User: The target is an ester cyclase from Steroidobacteraceae: MKQSVDVLFDSLASAWNSQNLDALCALFTPDCTYIDLAFNVTSRGHAGLRDFARHVYATLPNFYLQFPVRFGSGNQAASEWIITGTWRGDFEGADCTGRATRFTGLSRYELVDDKIRLNLDCWDFLALAKVLRPGAKVAFEPM
The starting nanobody, numbered sequentially along the chain, is: EVQLVESGGGLVQAGGSLRLSCVASGITIRLRAMAWYRQPPGNERDWVATIRPFITFYADSVKGRFTVSRDNAKNTLYLQMNSLEPEDTATYYCWDNQRDIWGQGTLVTVSS

Folding the sequences together gives this model.
């Protein structure tokens, strides 16, 4: 029986994929926090969430999100997701427009009254960088 | 204590250039999402540019004229402003996403 977890993730995928920001924000509490650990971005409330989503769509106009693995227990949920799309714009100083992308990640969610209070995305940024800038090197400098 | 301090504002003629600096203390700016905003006289604060690891974004009104960058060794965020127009007159603010903190601002006045 895939009732409440599937309803949550089907709604979330539908909102993201339709690029309907009102539908997306409706799934979140007004005081929500959306954290993307790979981009190192924290987005606060519905206003912050709208801004984050607009930046995502600016780079992936044909953004498509799937949730192949889903878990839920009480007020907590987790997912494995897949995002595909065609990149638009610069990446690391080069125009990467038109490059097909596919990247995966894991996310953790905390719910209040069946709405998302916390969304925390964790994914491998190097997977995206390798697709967009094959052969580019990553250097770590002493602090 | 965490602080962001902007500098480099001033009076410049239309068509001129300025480079704004935002020196951070109490945080290390490496790999942080940070942004520049501006508040024209008598108006609301407007987004100008955002820098994330490896990705930058610009408002349409400044794209091609302004460049955001950072120098990790100096812990400083920059905004290079070229081809300035009178409409760019504003107080410019540096913002750090993770701490949700703002600098005091630096005034840029572009004369026609």
């Amino acid at each position: 029986m895939k009732q409440s977890v599937d309803v949550l993730f089907d709604s979330l995928a539908s909102a993201w994929n339709s690029q309907n920001l009102d539908a997306l924000c409706a799934l979140f509490t007004p005081d929500c926090t959306y954290i993307d650990l790979a981009f190192n971005v924290t987005s606060r409330g519905h206003a912050g969430l709208r801004d984050f989503a607009r930046h995502v769509y600016a780079t992936l106009p044909n953004f498509y999100l799937q949730f192949p693995v889903r878990f839920g227990s009480g007020n907590q949920a987790a997912s494995e997701w897949i995002i595909t799309g065609t990149w638009r714009g610069d990446f690391e100083g080069a125009d990467c427009t038109g490059r097909a992308t596919r990247f995966t990640g894991l996310s953790r969610y905390e719910l209040v009254d069946d709405k998302i209070r916390l969304n925390l995305d964790c994914w491998d940024f190097l997977a995206l960088a390798k697709v967009l800038r094959p052969g580019a090197k990553v250097a770590f400098e002493p602090m | 204590e965490v602080q962001l301090v902007e500098s480099g504002g001033g009076l410049v003629q239309a068509g001129g250039s300025l480079r704004l600096s935002c020196v951070a203390s109490g945080i290390t700016i490496r790999l942080r999402a940070m942004a520049w905003y501006r508040q024209p006289p008598g108006n609301e604060r407007d987004w100008v540019a955002t820098i994330r690891p490896f990705i930058t974004f610009y408002a349409d009104s400044v794209k091609g004229r302004f460049t955001v960058s950072r120098d990790n060794a100096k812990n400083t965020l920059y905004l290079q402003m070229n081809s300035l127009e009178p409409e760019d007159t504003a107080t410019y603010y540096c913002w750090d996403n993770q701490r949700d903190i703002w600098g005091q601002g630096t005034l840029v006045t572009v004369s026609s």

Model: All structures and outcomes here come from a predictive model, and real binding may differ.

User: What does Phe57Glu + Asn97Gln do to the nanobody?

Model: The variant comes out far behind in the prediction. In the starting design, Phe57 in CDR2 rests against the target's helical His55 and Thr59. Asn97 in CDR3 lies along target Val41 and Thr42, hydrogen bonding to the Thr42 backbone and, through its own backbone, to Arg44. The variant has no reliable placement. Swapping a ring for a charge or lengthening the amide could be responsible, so the start remains the working design.

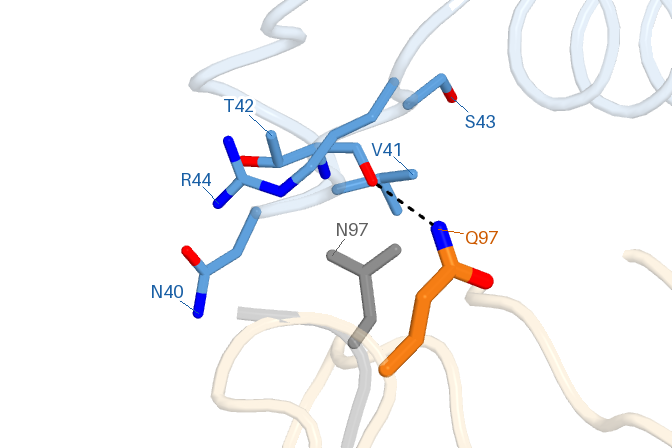
Asn97Gln beside target Val41, Thr42 and Arg44, with the old side chain gray, the new one orange and target residues blue. Only one of the repeated predictions is pictured each time, with dashes for its possible hydrogen bonds; the description keeps to bonds found in a majority of the models.

User: How about Arg52Leu + Gln98Arg?

Model: Predicted affinity increases. In CDR2, Arg52 touches the target's Val41 and His55, whereas leucine touches Phe39 and Val41, a nonpolar pair that plausibly suits an uncharged side chain. In CDR3, position 98 keeps its backbone hydrogen bond to target Arg44. Neither substitution can be credited alone, and both enter the working design.

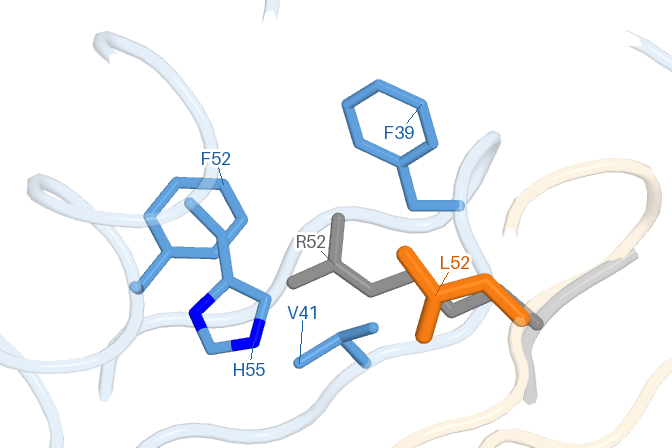
Arg52Leu near target Phe39, Val41, Phe52 and His55.

User: What happens with Ala33Thr in CDR1?

Model: It is expected to reduce affinity. Alanine sits against the target's Val41, and threonine keeps that contact while adding hydrogen bonds to the backbone of target Phe39 and Asn40. Those apparent gains do not explain the result, though burying a larger, polar group may cost more than the bonds return. Ala33 stays.

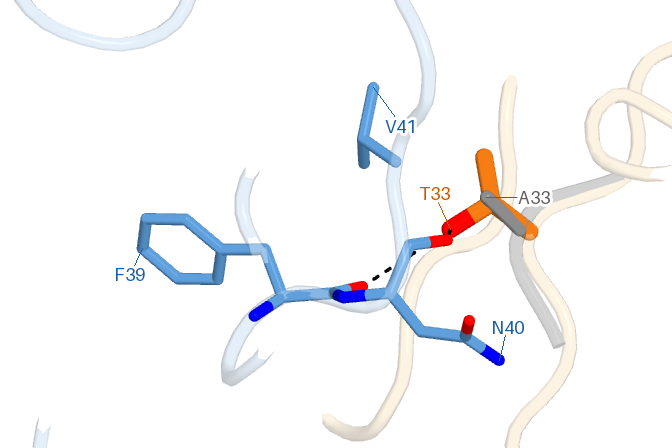
Ala33Thr with target Phe39, Asn40 and Val41.

User: And Trp95Gln in CDR3?

Model: This variant is much less likely to bind, by the model. Trp95 only grazes the target's Arg44, yet with glutamine the model cannot settle on a bound arrangement. So faint a contact hardly accounts for the loss. The ring may instead support the nanobody's own CDR3 shape, and it is retained.

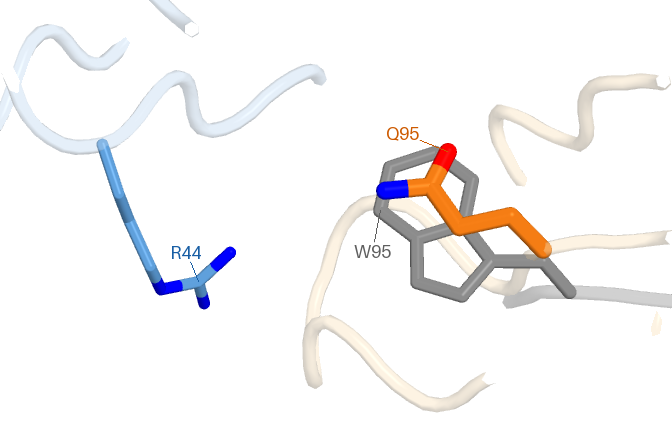
Trp95Gln near target Arg44.

User: What does Ala in place of Arg30, Arg30Ala, do in CDR1?

Model: Predicted affinity is essentially unchanged. Arginine lies against Glu141 in the target's C-terminal tail, while alanine makes no lasting contact. The nanobody's Asn72 picks up a hydrogen bond to Glu141, which may compensate, or this contact may simply matter little. The working design keeps Arg30.

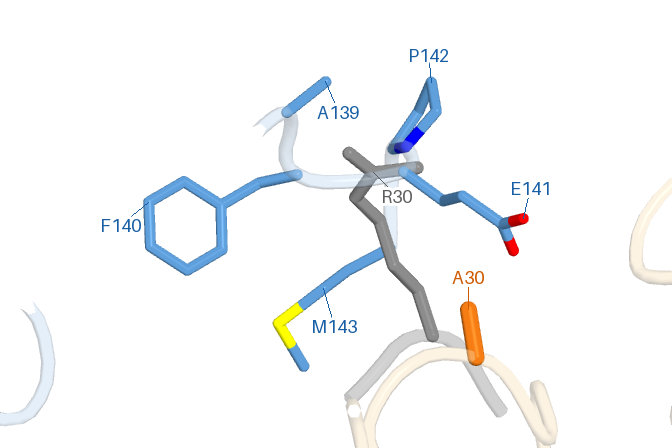
Arg30Ala beside target Phe140, Glu141 and Met143.

User: What about Phe54Ile + Asn97Ser?

Model: The pair is expected to reduce affinity sharply. Phe54 in CDR2 nestles among the target's Phe91, Glu92, Phe125 and Val138, and forms a backbone-to-backbone hydrogen bond with Glu92. Asn97 holds the target strand from Val41 to Arg44. No dependable complex emerges with the substitutions. Branched isoleucine might strain the loop, or serine might be too short to reach the Thr42 backbone. The effects cannot be separated, and neither substitution is kept.

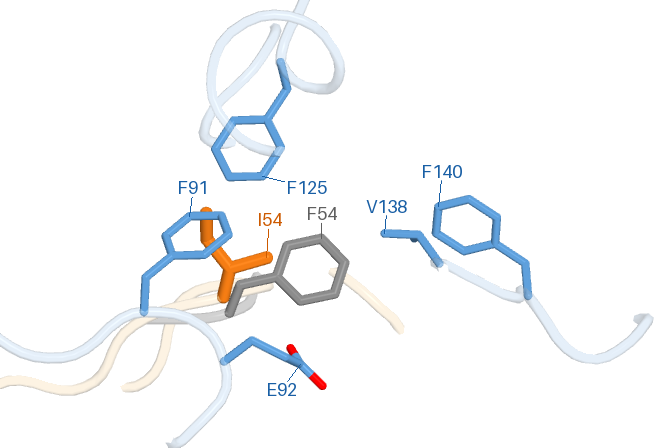
Phe54Ile near target Phe91, Glu92 and Phe125, with the variant laid onto the earlier design's pose.

User: How does Leu31Lys in CDR1 fare?

Model: It falls behind the working design in the prediction. Both residues hydrogen bond to the target's Asn40 through their backbone. Lysine also reaches target Met143, but neighboring Arg30 loses its contact with target Glu141. That loss seems an incomplete explanation, since Arg30Ala is tolerated, and a charge may simply suit this spot poorly. Leu31 remains.

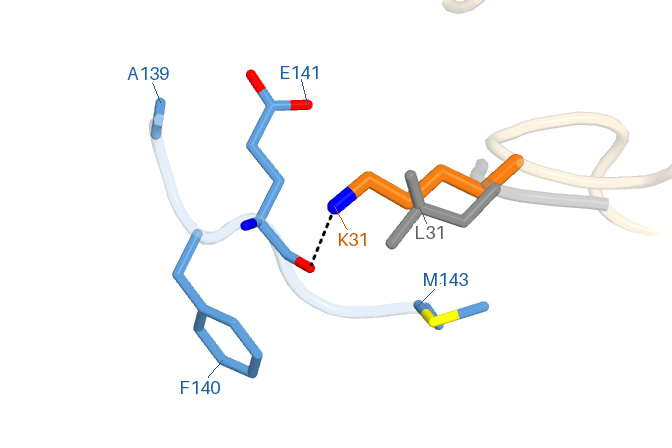
Lysine and leucine in Leu31Lys, near target Phe140, Glu141 and Met143.

User: And Leu31Ile?

Model: The two designs come out about level in the prediction. Isoleucine preserves the backbone hydrogen bond to target Asn40, along with leucine's size and nonpolar character, which probably explains the tie. The working design is unchanged.

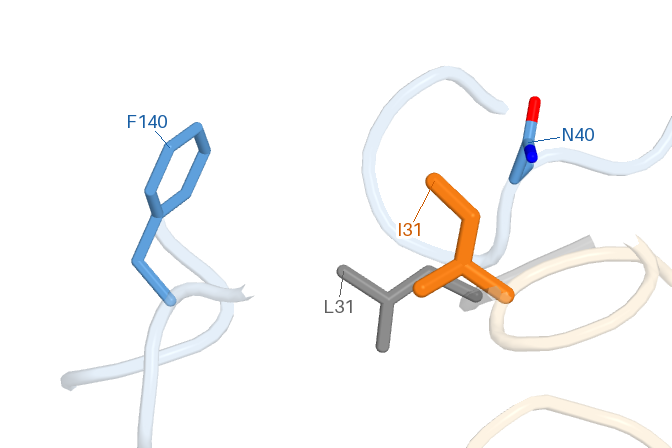
Leu31Ile with target Asn40 and Phe140.

User: What is the effect of Arg30Phe?

Model: It is about as likely to bind, by the model. The contact moves from the target's Glu141 to its Phe140. With arginine, alanine and phenylalanine all performing alike, position 30 seems to contribute little through its side chain. Arg30 is left in place.

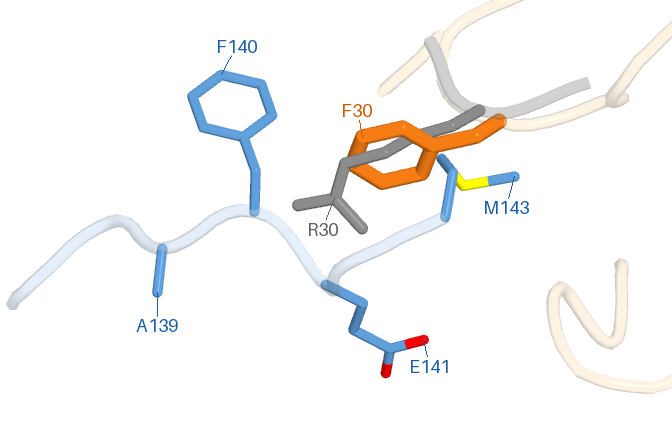
Arg30Phe near target Phe140 and Glu141.

User: What about Ile55Glu in CDR2?

Model: Predicted affinity decreases steeply. Ile55 tucks into an aromatic cluster formed by the target's Phe39, Trp87 and Phe91, and with glutamate the nanobody finds no convincing position on the target. A carboxylate would probably have to shed water among those rings without gaining a charged partner. This single substitution points to Ile55 as an anchor, and the isoleucine stays.

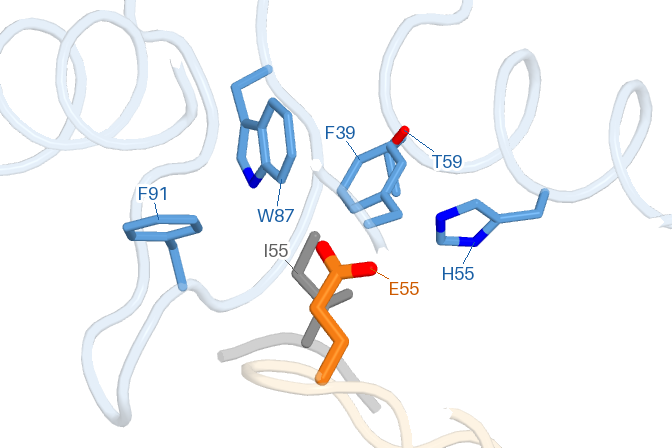
Ile55Glu among target Phe39, Trp87 and Phe91.

User: How does Phe54Gly compare?

Model: It comes out ahead in the prediction. Glycine gives up the ring's contacts with target Phe91, Glu92, Phe125 and Val138, and the nanobody's Arg30 leaves Glu141, but the backbone hydrogen bond with Glu92 survives. Lost contacts do not explain a gain. Perhaps the bulky ring crowds the site, and a small residue lets the loop settle more comfortably. Gly54 joins the working design.

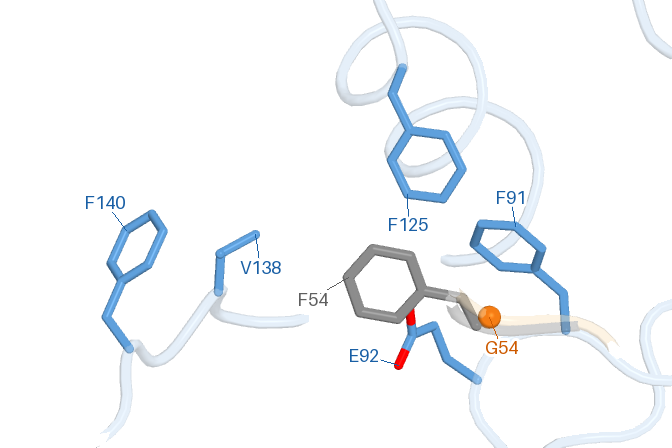
Phe54Gly beside target Phe91, Glu92, Phe125 and Val138.

User: What does Leu52Trp do?

Model: It is expected to enhance affinity greatly. Leucine reaches the target's Phe39 and Val41, while tryptophan keeps those contacts and extends to Phe52 and His55 on the target's helix. The nanobody's Ala33 no longer touches Val41. The broad indole ring appears to fill the largely nonpolar space between the target's loop, strand and helix better than leucine can. Trp52 is carried forward.

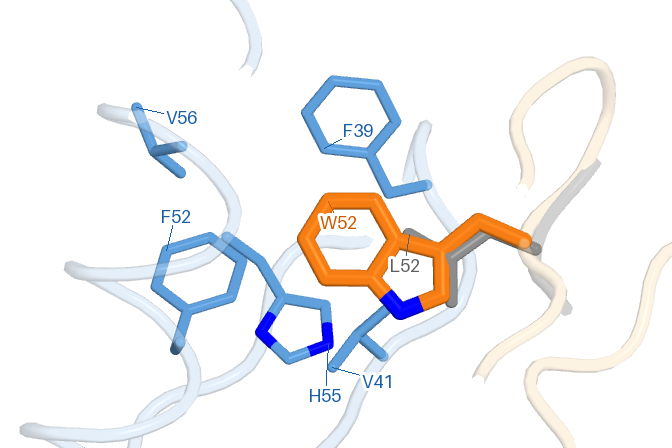
Leu52Trp with target Phe39, Val41, Phe52 and His55.

User: And Gly54Ala?

Model: Predicted affinity holds roughly steady. Alanine keeps the backbone hydrogen bond with target Glu92 and adds contact with Phe91, Glu92 and Phe125, to no clear benefit. This suggests that smallness matters here more than anything unique to glycine. The working design retains Gly54.

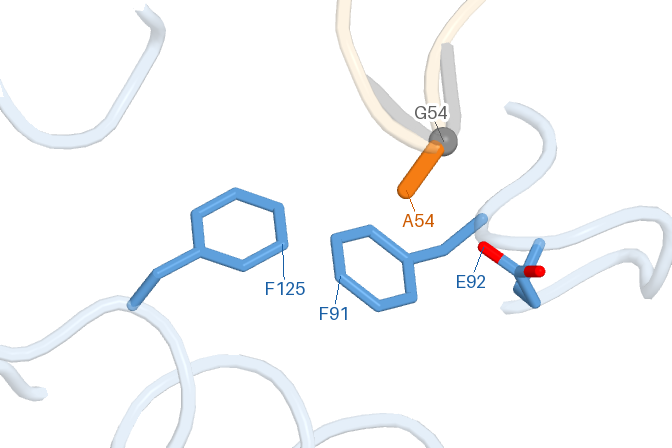
Gly54Ala near target Phe91, Glu92 and Phe125.

User: What happens with Asn97Trp?

Model: The variant is less likely to bind, by the model. Tryptophan still touches the target's Val41, reaches its Asp51, Phe52 and His55, and hydrogen bonds to Ser43. However, asparagine's hydrogen bonds to Thr42 and Arg44 disappear, as does the contact between the nanobody's Asp100 and Arg44. A close polar fit along this strand seems worth more than extra surface, so Asn97 stays.

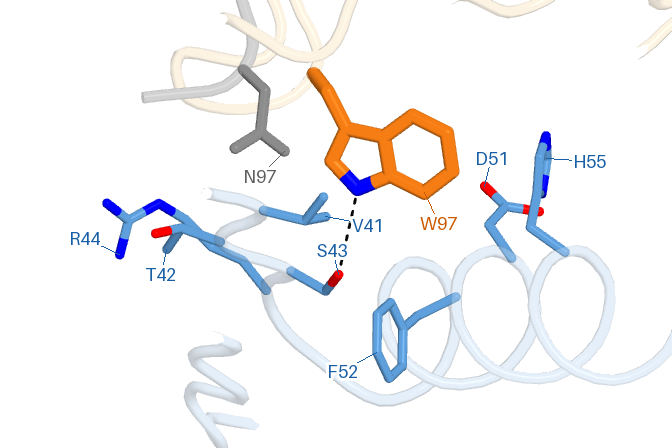
Asn97Trp with target Thr42, Ser43, Arg44, Asp51, Phe52 and His55.

User: How about Phe57Asn?

Model: Predicted affinity decreases. Phe57 covers His55, Ala58 and Thr59 on the target's helix, whereas asparagine touches only His55. The nanobody's Ile55 gains contact with Thr59, apparently too little to compensate. A small polar group probably covers this helix face less well than a ring, and Phe57 is kept.

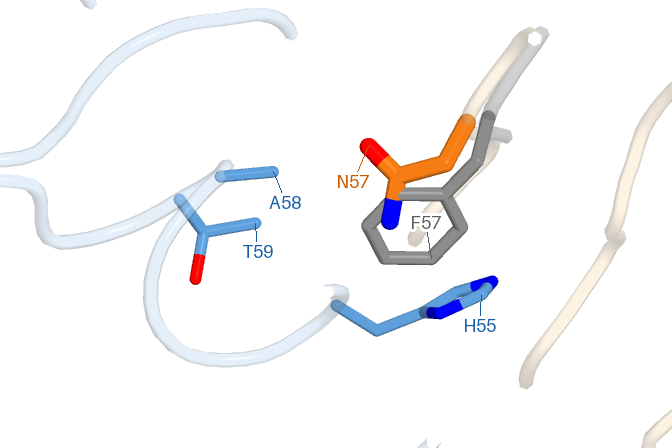
Phe57Asn against target His55, Ala58 and Thr59.

User: And Trp52Gln + Asp100Trp?

Model: Together they come out a long way behind in the prediction. Glutamine keeps contact with target Phe39 and Val41 but not Phe52 or His55, and the nanobody's Thr50 loses its hydrogen bond to His55. In CDR3, tryptophan at 100 touches target Arg44 as aspartate does, but without the complementary charge. Losing Trp52 is a plausible cause given Leu52Trp, though either substitution may contribute. Neither is adopted.

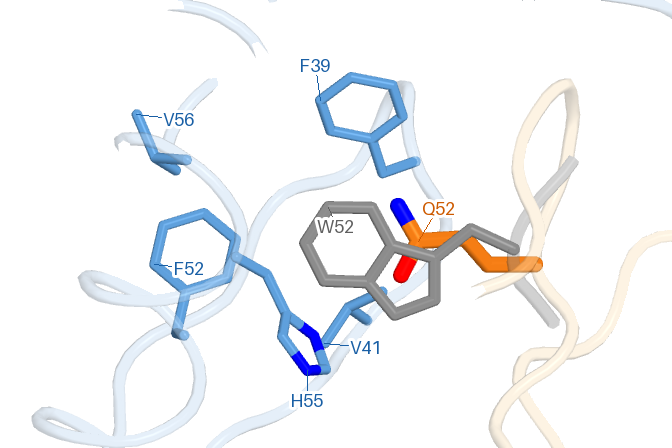
Trp52Gln near target Phe39, Val41, Phe52 and His55.

User: Which design is best overall?

Model: The working design, carrying Arg52Trp + Phe54Gly + Gln98Arg relative to the start, comes out far ahead of it in the prediction and has a confidently modelled interface. Its sequence is: EVQLVESGGGLVQAGGSLRLSCVASGITIRLRAMAWYRQPPGNERDWVATIWPGITFYADSVKGRFTVSRDNAKNTLYLQMNSLEPEDTATYYCWDNRRDIWGQGTLVTVSS

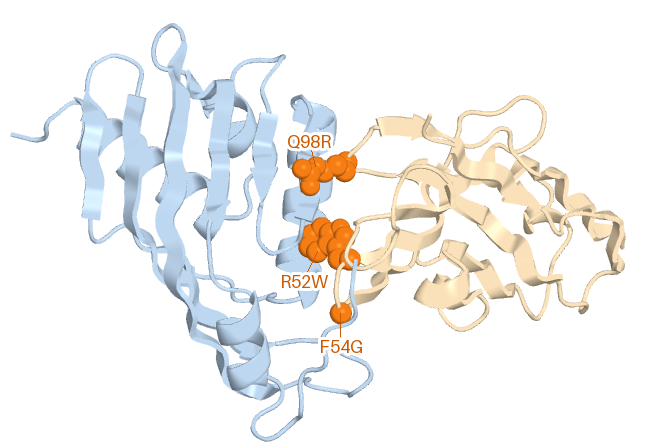
The final complex, with the target pale blue, the nanobody pale orange and side chains that differ from the start as orange spheres.

User: What does this target want from a binder?

Model: The predictions favor a mostly nonpolar CDR2 surface with bulk in specific places. That means a large aromatic at 52 spanning target Phe39, Val41, Phe52 and His55, a hydrophobic residue at 55 among target Phe39, Trp87 and Phe91, and a ring at 57 over the helix. Position 54 does best small, with its backbone bonded to target Glu92.

In CDR3, the predictions favor Asn97 hydrogen bonding along the target strand, and Trp95 despite its minimal contact. Arg98 and Asp100 meet target Arg44, though neither is tested alone. In CDR1, position 30 is permissive, 31 suits leucine or isoleucine, and 33 prefers alanine to threonine.

The model argues against an acidic residue at 55, lysine at 31, a small polar residue at 57, and bulk that displaces the hydrogen bonds at 97. Added contacts alone are no guarantee of higher predicted affinity.